# Editing an antibody Fv against a Piroplasmida cold shock protein

The target, a putative cold shock protein from Piroplasmida: MTRLNGVCKWFNNKKGYGFITLENGEDVFVHQSEIYADGFRSLHENEKVELEVIMDNNRKKAIHVTGPNGTHVTGTNSHYGRNDNDKFNDGYNRY

The starting Fv: VH: EVQLVESGGDLVKPGGSLKLSCAASGFTSSNGLSSWVRQTPDKRLEWVATINSDGSSTYYPDTVKGRFTISRDNAKNTLYLQMSSLKSEDTAMYYCTREGVDESGIDLAMVYWGQGTSVTVSS VL: NIMMTQSPSSLAVSAGEKVTMNCKSSQSLLNKNLKIYELAWYQQKPGQSPKLLIYWNSIRASGVPDRFTGSGSGTDFTLTISSVQTEDLAVYYCHQDVSEDSETFGGGTKLEIK

A model of the two together, with the target as the first chain:
């Protein structure tokens, strides 16, 4: 398995999935079950990650998603999803 | 057979509290978001609360935030809605729902609905 | 918050006729990465709970007859019933789940059968 570097493009805490942009510019689907976190499995926008890619249901999927050097990801550490201050959230990255 | 059954709806006075329950049966997993959706007397549907499968995150619209708390007990297969500071505009039929998900974990929509429990907030 | 507007608010048709009802959102419901619209249609018959008809704009839920078709794009969505049956008497709601902070239903379209 080849470890790749990427950056979280967006992650929906409520739905538990998002997308990571690889160094080659490709966007890859990530589900919270593949996130190595201390606590709530999430990613924050622009968070740097390392990952591997597989094919799952005709879609590239990130697996074994960690922070740099195999560390826990940072994430949002939130029980309520996005902060209310994110009402000015710029959704164009994913929508 | 998959079932969601709500209970605990009642007549309460403004400012009162009420706890709703939703018993789930026949599900093979707890996957998918669980929600409360209410239907007001004018037949409008309003989302009220959502909780993820392990209970680690919860979500509310501004209209109920701070007054309502969704929770779950996976050992009992039961979803709860604790309501406080009730207002006349909270009068509604309250439905418990659960989303379907595909093999990748992407949400489909609210596939499962209970029959509802009625809450009336009136002086 | 994403506003959902349905039209018409009610209509009546004879059995066998084609019916079209509309749902408009205040912003796009397209998830560009998944290439899906996060838009669903629900049917509520008198005295019953809502029932999922269509998810991702165009996919029929299990057991939904093929006379029901979801279509549209961007902010404009349509539910079509190709040949209305008497059991289709219901209120129809569209629903969006794009926003992490909210979900919104349209106001409903009441379908009556003459």
């Amino acid at each position: 398995m080849t470890r790749l570097n990427g950056v979280c493009k967006w992650f929906n805490n409520k739905k538990g999935y998002g997308f990571i942009t690889l160094e080659n510019g490709e966007d890859v689907f990530v589900h919270q079950s593949e996130i190595y976190a201390d606590g709530f499995r999430s990613l924050h926008e622009n968070e740097k990650v390392e990952l591997e890619v597989i094919m799952d249901n005709n879609r590239k999927k990130a697996i074994h998603v960690t922070g740099p050097n195999g560390t826990h990801v940072t994430g949002t550490n939130s029980h309520y999803g996005r902060n209310d201050n994110d009402k000015f959230n710029d959704g164009y990255n994913r929508y | 057979e998959v079932q969601l059954v709500e209970s605990g709806g009642d007549l309460v006075k403004p400012g009162g509290s009420l706890k709703l329950s939703c018993a789930a049966s026949g599900f093979t997993s707890s996957n998918g978001l669980s929600s409360w959706v209410r239907q007001t007397p004018d037949k409008r549907l309003e989302w009220v609360a959502t909780i993820n499968s392990d209970g680690s995150s919860t979500y509310y619209p501004d209209t109920v935030k701070g007054r309502f708390t969704i929770s779950r007990d996976n050992a009992k297969n039961t979803l709860y809605l604790q309501m406080s500071s009730l207002k006349s505009e909270d009068t509604a039929m309250y439905y418990c729902t659960r989303e379907g998900v595909d093999e990748s974990g992407i949400d489909l929509a609210m596939v499962y609905w209970g029959q509802g429990t009625s809450v009336t907030v009136s002086s | 918050n994403i506003m959902m507007t349905q039209s018409p608010s009610s209509l009546a048709v004879s059995a066998g006729e084609k019916v079209t009802m509309n749902c408009k959102s205040s912003q796009s419901l397209l998830n560009k990465n998944l290439k899906i619209y996060e838009l669903a249609w629900y049917q509520q018959k008198p005295g019953q709970s809502p029932k999922l008809l269509i998810y991702w704009n165009s996919i029929r839920a299990s057991g939904v007859p093929d006379r029901f078709t979801g279509s549209g794009s961007g902010t404009d969505f349509t539910l079509t019933i190709s040949s209305v049956q008497t059991e289709d008497l219901a209120v129809y709601y569209c629903h969006q789940d794009v926003s992490e902070d909210s979900e919104t239903f349209g106001g409903g379209t009441k379908l009556e059968i003459k």

H: and L: mark the antibody's heavy and light chains, and target residues have no prefix. Numbering is sequential along each chain. Every structure and outcome here was computed, and no binding was measured.

The starting Fv covered an aromatic strand surface (W10, Y17, F19, F29) and a neighboring loop carrying K14 and K15. Each step altered the template, the best design so far, and was compared with it.

## Step 1: L:D97N

In CDR-L3, L:D97 formed a salt bridge with K14 and a backbone hydrogen bond to K15. Substituting asparagine was expected to enhance affinity, and this variant became the template. L:N97 hydrogen-bonded to both lysines. With L:E103 already pairing with K14, a neutral amide may have relieved crowding of negative charge.

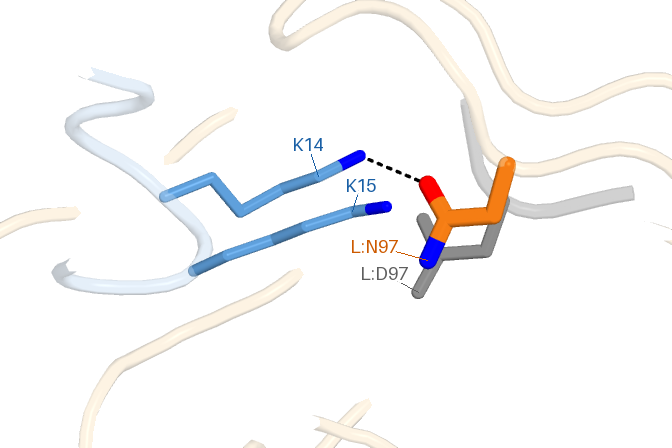
L:D97N beside K14 and K15, with the old side chain gray, the new one orange and target residues blue. The close-ups each come from a single predicted structure, whose polar contacts are dashed; the description keeps to bonds found in a majority of the models.

## Step 2: L:L34R

L:L34 of CDR-L1 rested against Y17 and F19. With arginine there, the modelled interface deteriorated. The pose shifted, and L:R34 met W10 and Y17 but not F19. A long, charged side chain probably fitted these rings less well than leucine.

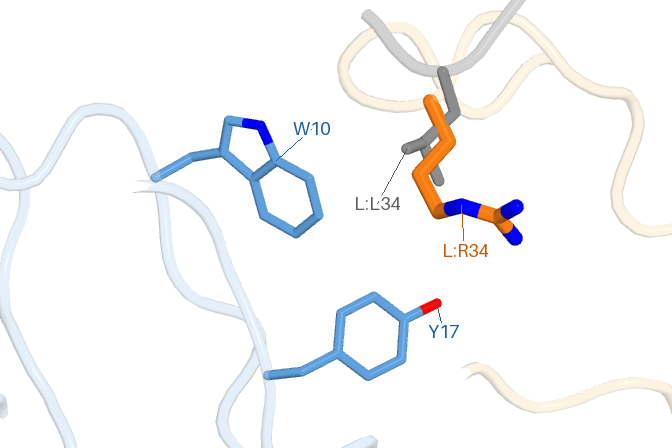
L:L34R with W10 and Y17, the old binder overlaid on the new pose.

## Step 3: H:Y59N/H:S104V/L:E100H

H:Y59 (CDR-H2) hydrogen-bonded to the N13–K14 backbone, H:S104 (CDR-H3) touched F29, and L:E100 (CDR-L3) lay against N12 and N13, bonding to the latter's backbone. The predicted effect was negative. In a shifted pose, H:V104 reached F29 and R59, but H:N59 and L:H100 only grazed the target. Loosening the hold on the K14 loop was a plausible cause.

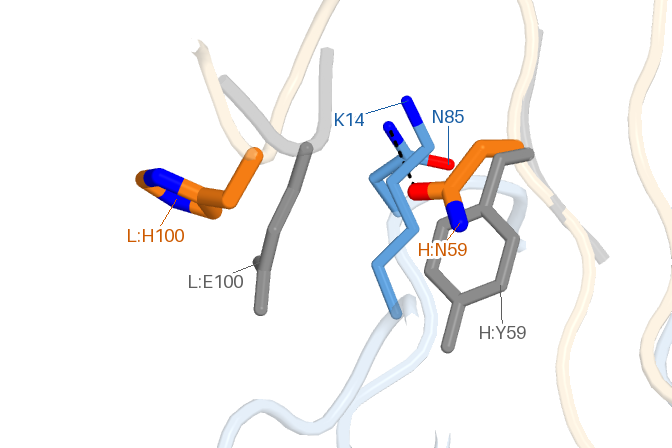
L:E100H and H:Y59N with K14 and N85, the old binder overlaid on the new pose.

## Step 4: H:G55Y

H:G55 in CDR-H2 only brushed Y80. Tyrosine was expected to leave affinity about unchanged, so the template stayed. The ring found no lasting partner, although the pose moved and H:N52 gained hydrogen bonds to Q32 and the N13 backbone.

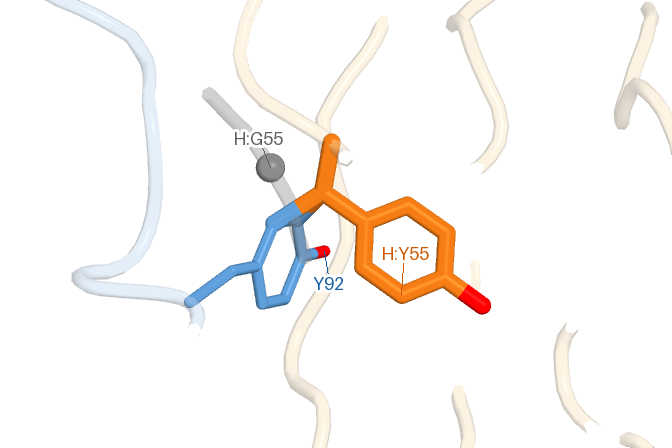
H:G55Y shown with Y92.

## Step 5: H:L33D/H:G105V

H:L33 (CDR-H1) leaned on K14, while H:G105 (CDR-H3) skimmed Y17 and H31. The pair was predicted to destabilize the complex severely. No reliable pose emerged, so contacts could not explain the result.

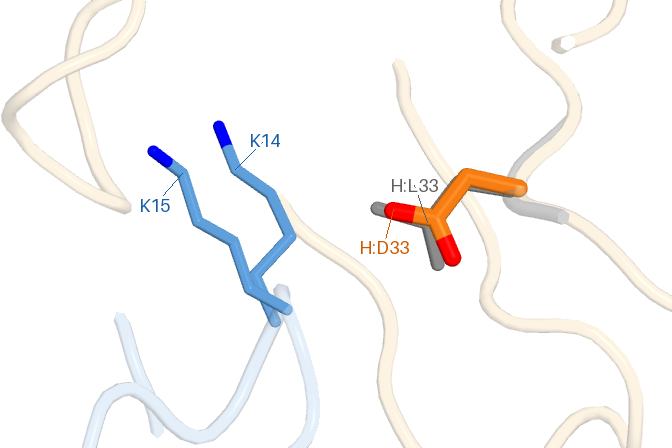
H:L33D with K14 and K15, the variant overlaid on the earlier pose.

## Step 6: L:N31H/L:L34Y/L:E100L

L:N31 (CDR-L1) touched W10, L:L34 met Y17 and F19, and L:E100 held N12 and N13. These changes were expected to hurt badly. The Fv could not be placed with confidence, and no single change could be blamed.

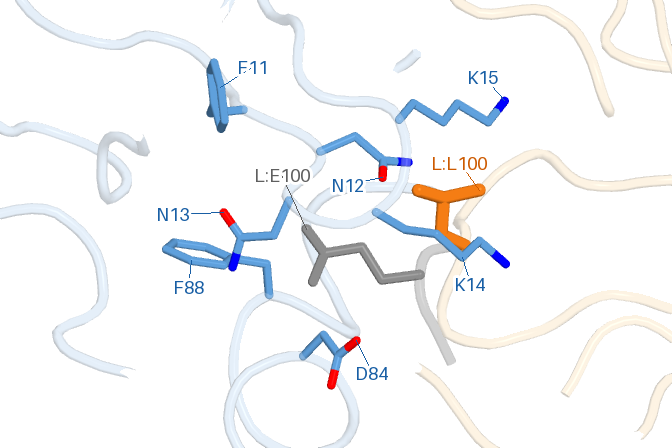
L:E100L with F11, N12, N13, K14, K15, D84 and F88, the variant overlaid on the earlier pose.

## Step 7: H:S104D/L:N31E

H:S104 lay against F29, and L:N31 against W10. The modelled interface improved, and both changes entered the template. H:D104 kept F29, formed salt bridges with R59 and K61, and hydrogen-bonded to N57, despite the like charge of D56 nearby. L:E31 added a hydrogen bond to W10. Engaging the basic pair offered a likely explanation, though neither change was tested alone.

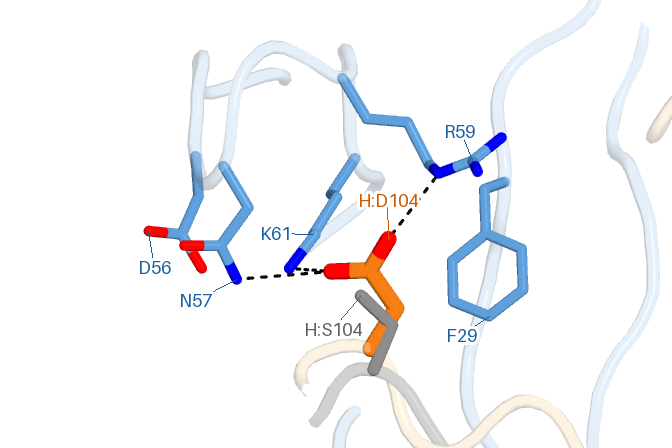
H:S104D among F29, D56, N57, R59 and K61.

## Step 8: L:S99W/L:D101I

In CDR-L3, L:S99 made a backbone hydrogen bond to K14, while L:D101 had no regular partner. The pair was expected to reduce affinity. L:W99 reached W10 and Y95 but lost the K14 bond, L:I101 remained unengaged, and L:E100 stopped resting on N13. The aromatic contacts apparently did not repay these losses.

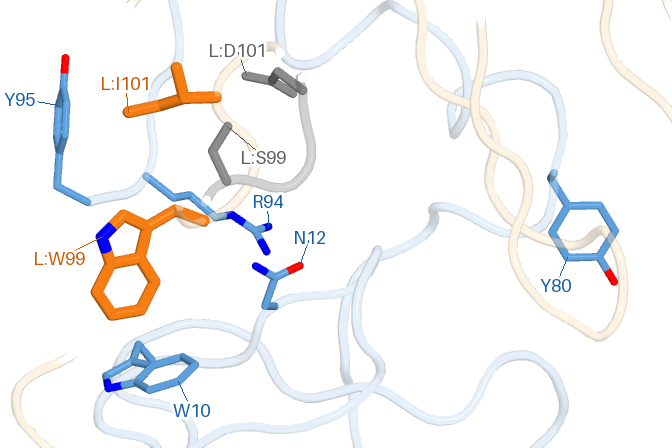
L:S99W/L:D101I with W10, N12, Y80, R94 and Y95.

## Step 9: L:L34M

Methionine replaced L:L34, the leucine against Y17 and F19. The predicted effect was strongly negative. L:M34 touched both rings and W10, but the pose shifted, H:D104 lost its bond to N57, and H:D107 no longer lay against K15. Leucine's branched shape, beyond its hydrophobicity, may have set how the whole Fv sat.

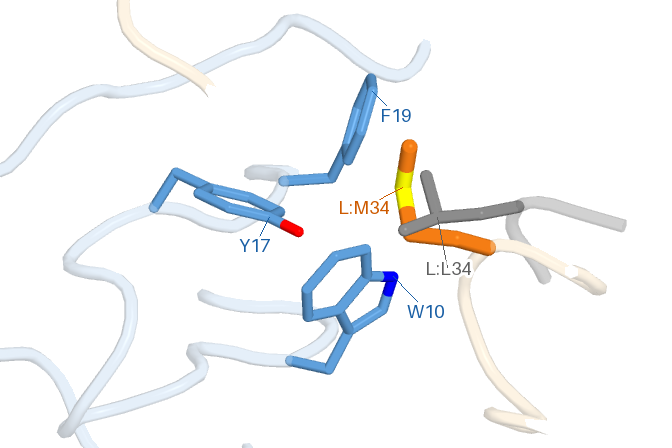
L:L34M with W10, Y17 and F19, the old binder overlaid on the new pose.

## Step 10: H:G105A/L:L34P

H:G105 sat at the edge of Y17 and H31, and L:L34 on Y17 and F19. The modelled interface deteriorated sharply. The Fv moved, leaving L:P34 grazing K9 and W10, and H:A105 grazing D56 and N57. Losing the leucine probably mattered, but the alanine could have contributed.

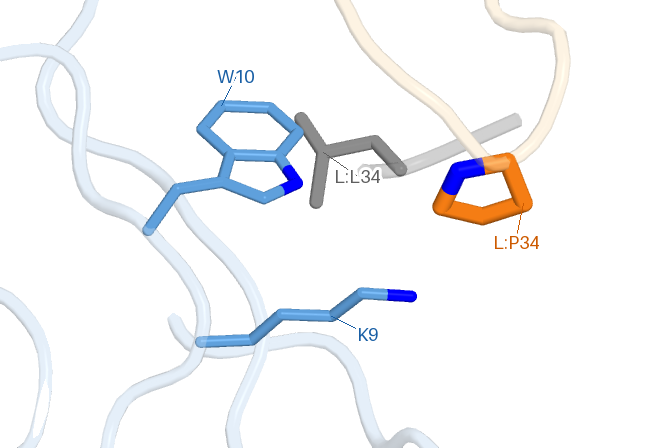
L:L34P with K9 and W10, the old binder overlaid on the new pose.

## Step 11: H:D54E

H:D54 in CDR-H2 had no consistent target contact. Lengthening it to glutamate was expected neither to help nor to hurt, and the template stood. H:E54 gained a hydrogen bond to Q32 and a salt bridge with R41, perhaps too exposed to water to add much.

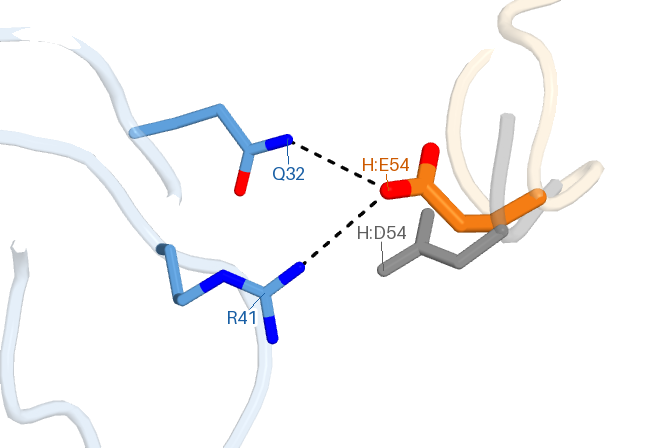
H:D54E with Q32 and R41.

## Step 12: L:N33D

L:N33 in CDR-L1 hydrogen-bonded to K9, W10 and D27 and touched F19. With aspartate, predicted stability hardly moved, and the change was set aside. L:D33 formed a salt bridge with K9 and kept W10 and F19, but repulsion from D27 may have cancelled the gain.

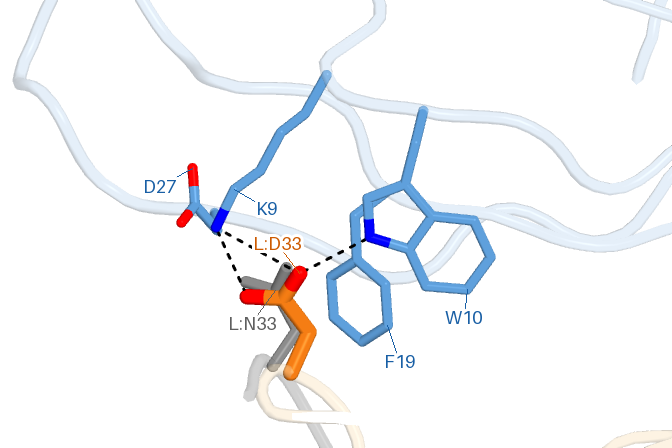
L:N33D among K9, W10, F19 and D27.

## Step 13: H:L33V/L:N33D/L:S99E

H:L33 and L:S99 both contacted K14, while L:N33 bonded to K9, W10 and D27. The predicted effect was neutral, leaving the template in place. The shorter H:V33 scarcely reached K14, and L:D33 behaved as before. L:E99 preserved the bond to K14, as befits a backbone interaction.

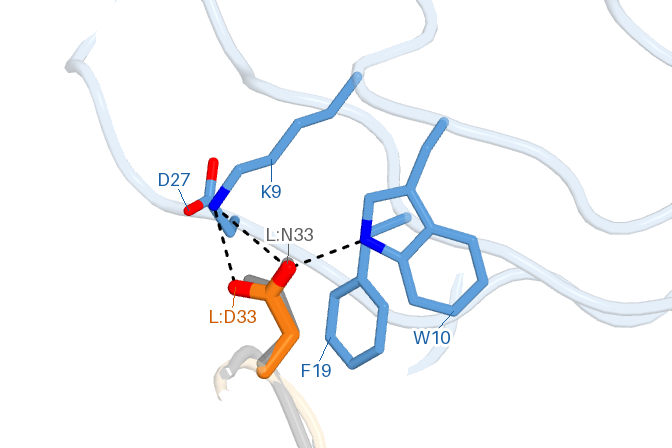
L:N33D with K9, W10, F19 and D27.

## Step 14: H:D54E/L:K32S/L:N57A

H:D54, L:K32 (CDR-L1) and L:N57 (CDR-L2) all lacked stable contacts in the template. Expected affinity stayed about level, and nothing was carried forward. H:E54 again reached Q32 and R41, while the new serine and alanine stayed unengaged.

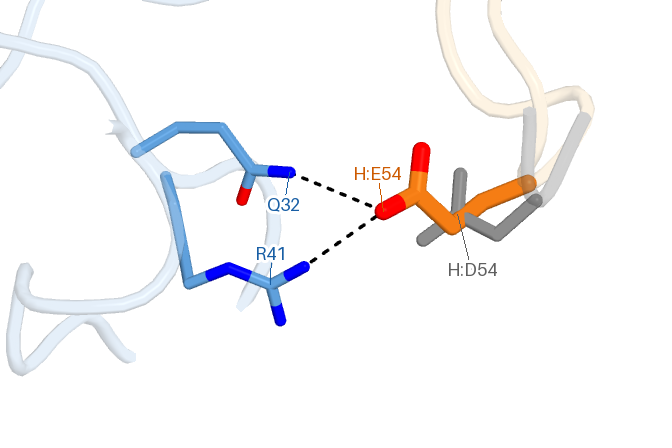
H:D54E beside Q32 and R41.

## Step 15: H:D54E/L:N33D/L:E38Y

H:D54 was unpaired, L:N33 bonded to K9, W10 and D27, and L:E38 (CDR-L1) formed a salt bridge with K15. The trio was predicted to stabilize the complex and became the template. H:E54 paired with R41 and L:D33 with K9, while L:Y38 lay along K15 and hydrogen-bonded to Y17.

Because the first two changes were each neutral alone, tyrosine was the likeliest contributor, although a joint effect remained possible. Its ring could cover the hydrocarbon stem of K15 while H:D107 still supplied the countercharge.

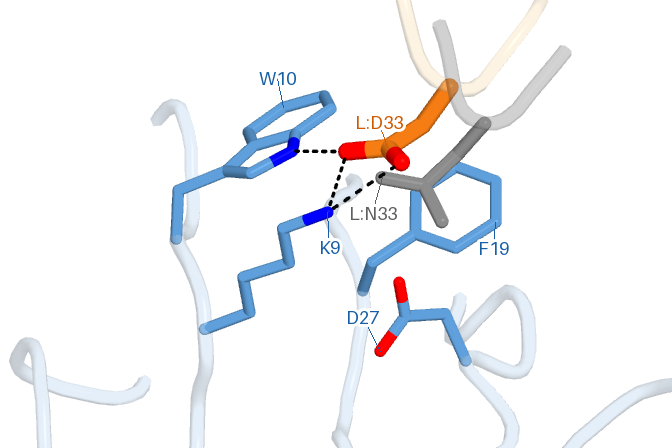
L:N33D alongside K9, W10, F19 and D27.

## Step 16: H:S56D/L:E103Q

H:S56 (CDR-H2) brushed F40, Y80 and G81, and L:E103 (CDR-L3) formed a salt bridge with K14. The modelled interface was about as good as before, so the template was retained. In a shifted pose, L:Q103 gave up the bridge, perhaps offset by H:D56 settling against F40 and L:S99 regaining a backbone bond to K14.

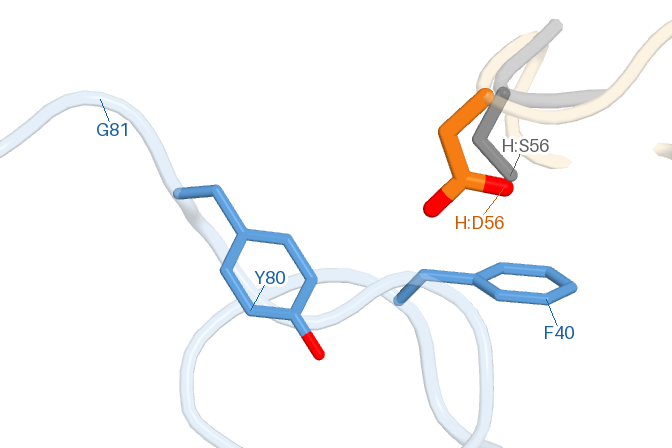
H:S56D with F40, Y80 and G81.

## Step 17: H:L33K/L:D33G

H:L33 leaned on K14, and L:D33 engaged K9, W10 and F19. These changes were expected to reduce affinity greatly. H:K33 bonded to the K14 backbone, but L:G33 only skimmed F19, the pose moved, and H:D107 lost its bond to Y17. Removing the light-chain side chain, adding positive charge beside K14, or both could have been responsible.

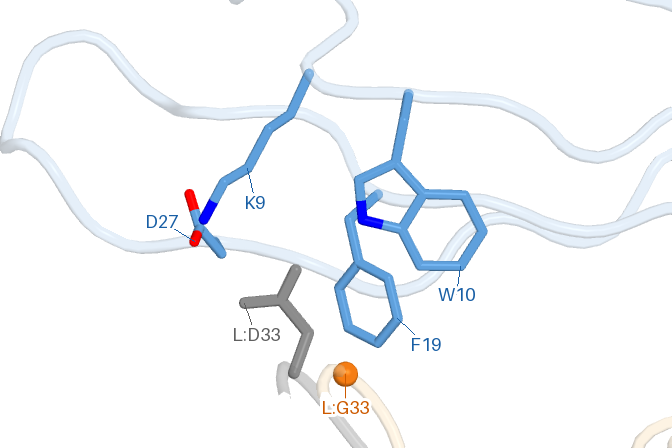
L:D33G with K9, W10, F19 and D27.

## What this target wants from a binder

The best design came from step 15 and carried H:D54E/H:S104D/L:N31E/L:N33D/L:E38Y/L:D97N. Its interface was confidently modelled, and its predicted affinity was far above the starting Fv's.

Its sequence: VH: EVQLVESGGDLVKPGGSLKLSCAASGFTSSNGLSSWVRQTPDKRLEWVATINSEGSSTYYPDTVKGRFTISRDNAKNTLYLQMSSLKSEDTAMYYCTREGVDEDGIDLAMVYWGQGTSVTVSS VL: NIMMTQSPSSLAVSAGEKVTMNCKSSQSLLEKDLKIYYLAWYQQKPGQSPKLLIYWNSIRASGVPDRFTGSGSGTDFTLTISSVQTEDLAVYYCHQNVSEDSETFGGGTKLEIK

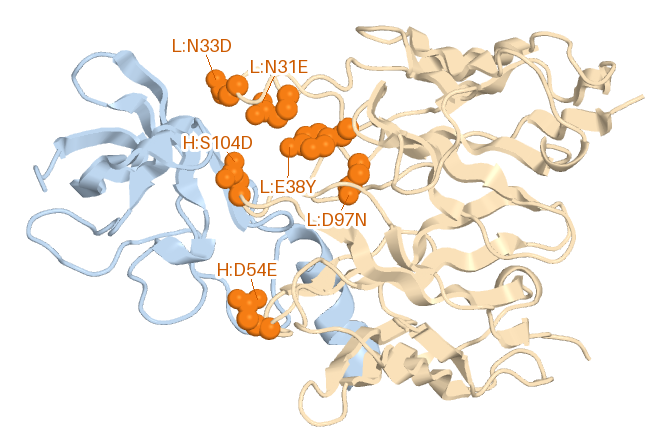
The final complex, with the target pale blue, the binder pale orange and side chains differing from the start as orange spheres.

The predictions favored branched hydrophobic residues on the aromatic surface: L:L34 against Y17, F19 and F29, with H:I106 also meeting Y17 and F29. Around them, the preferred design placed acids at H:D104 for R59 and K61, H:D107 for K15, and L:E31 beside W10. Position L:33 accepted asparagine or aspartate.

At the K14–K15 loop, the predictions favored a mix of charge, hydrogen bonding and nonpolar contact, with an amide at L:97, tyrosines at L:38 and H:59, and L:E100 holding the N13 backbone.

They argued against replacing L:L34, even with methionine, and against combinations that stripped the side chain from L:33 or loosened the hold on the N13–K14 loop. Salt bridges alone were a poor guide: adding one to R41 or K9 brought no clear predicted gain, while two favored steps each gave one up.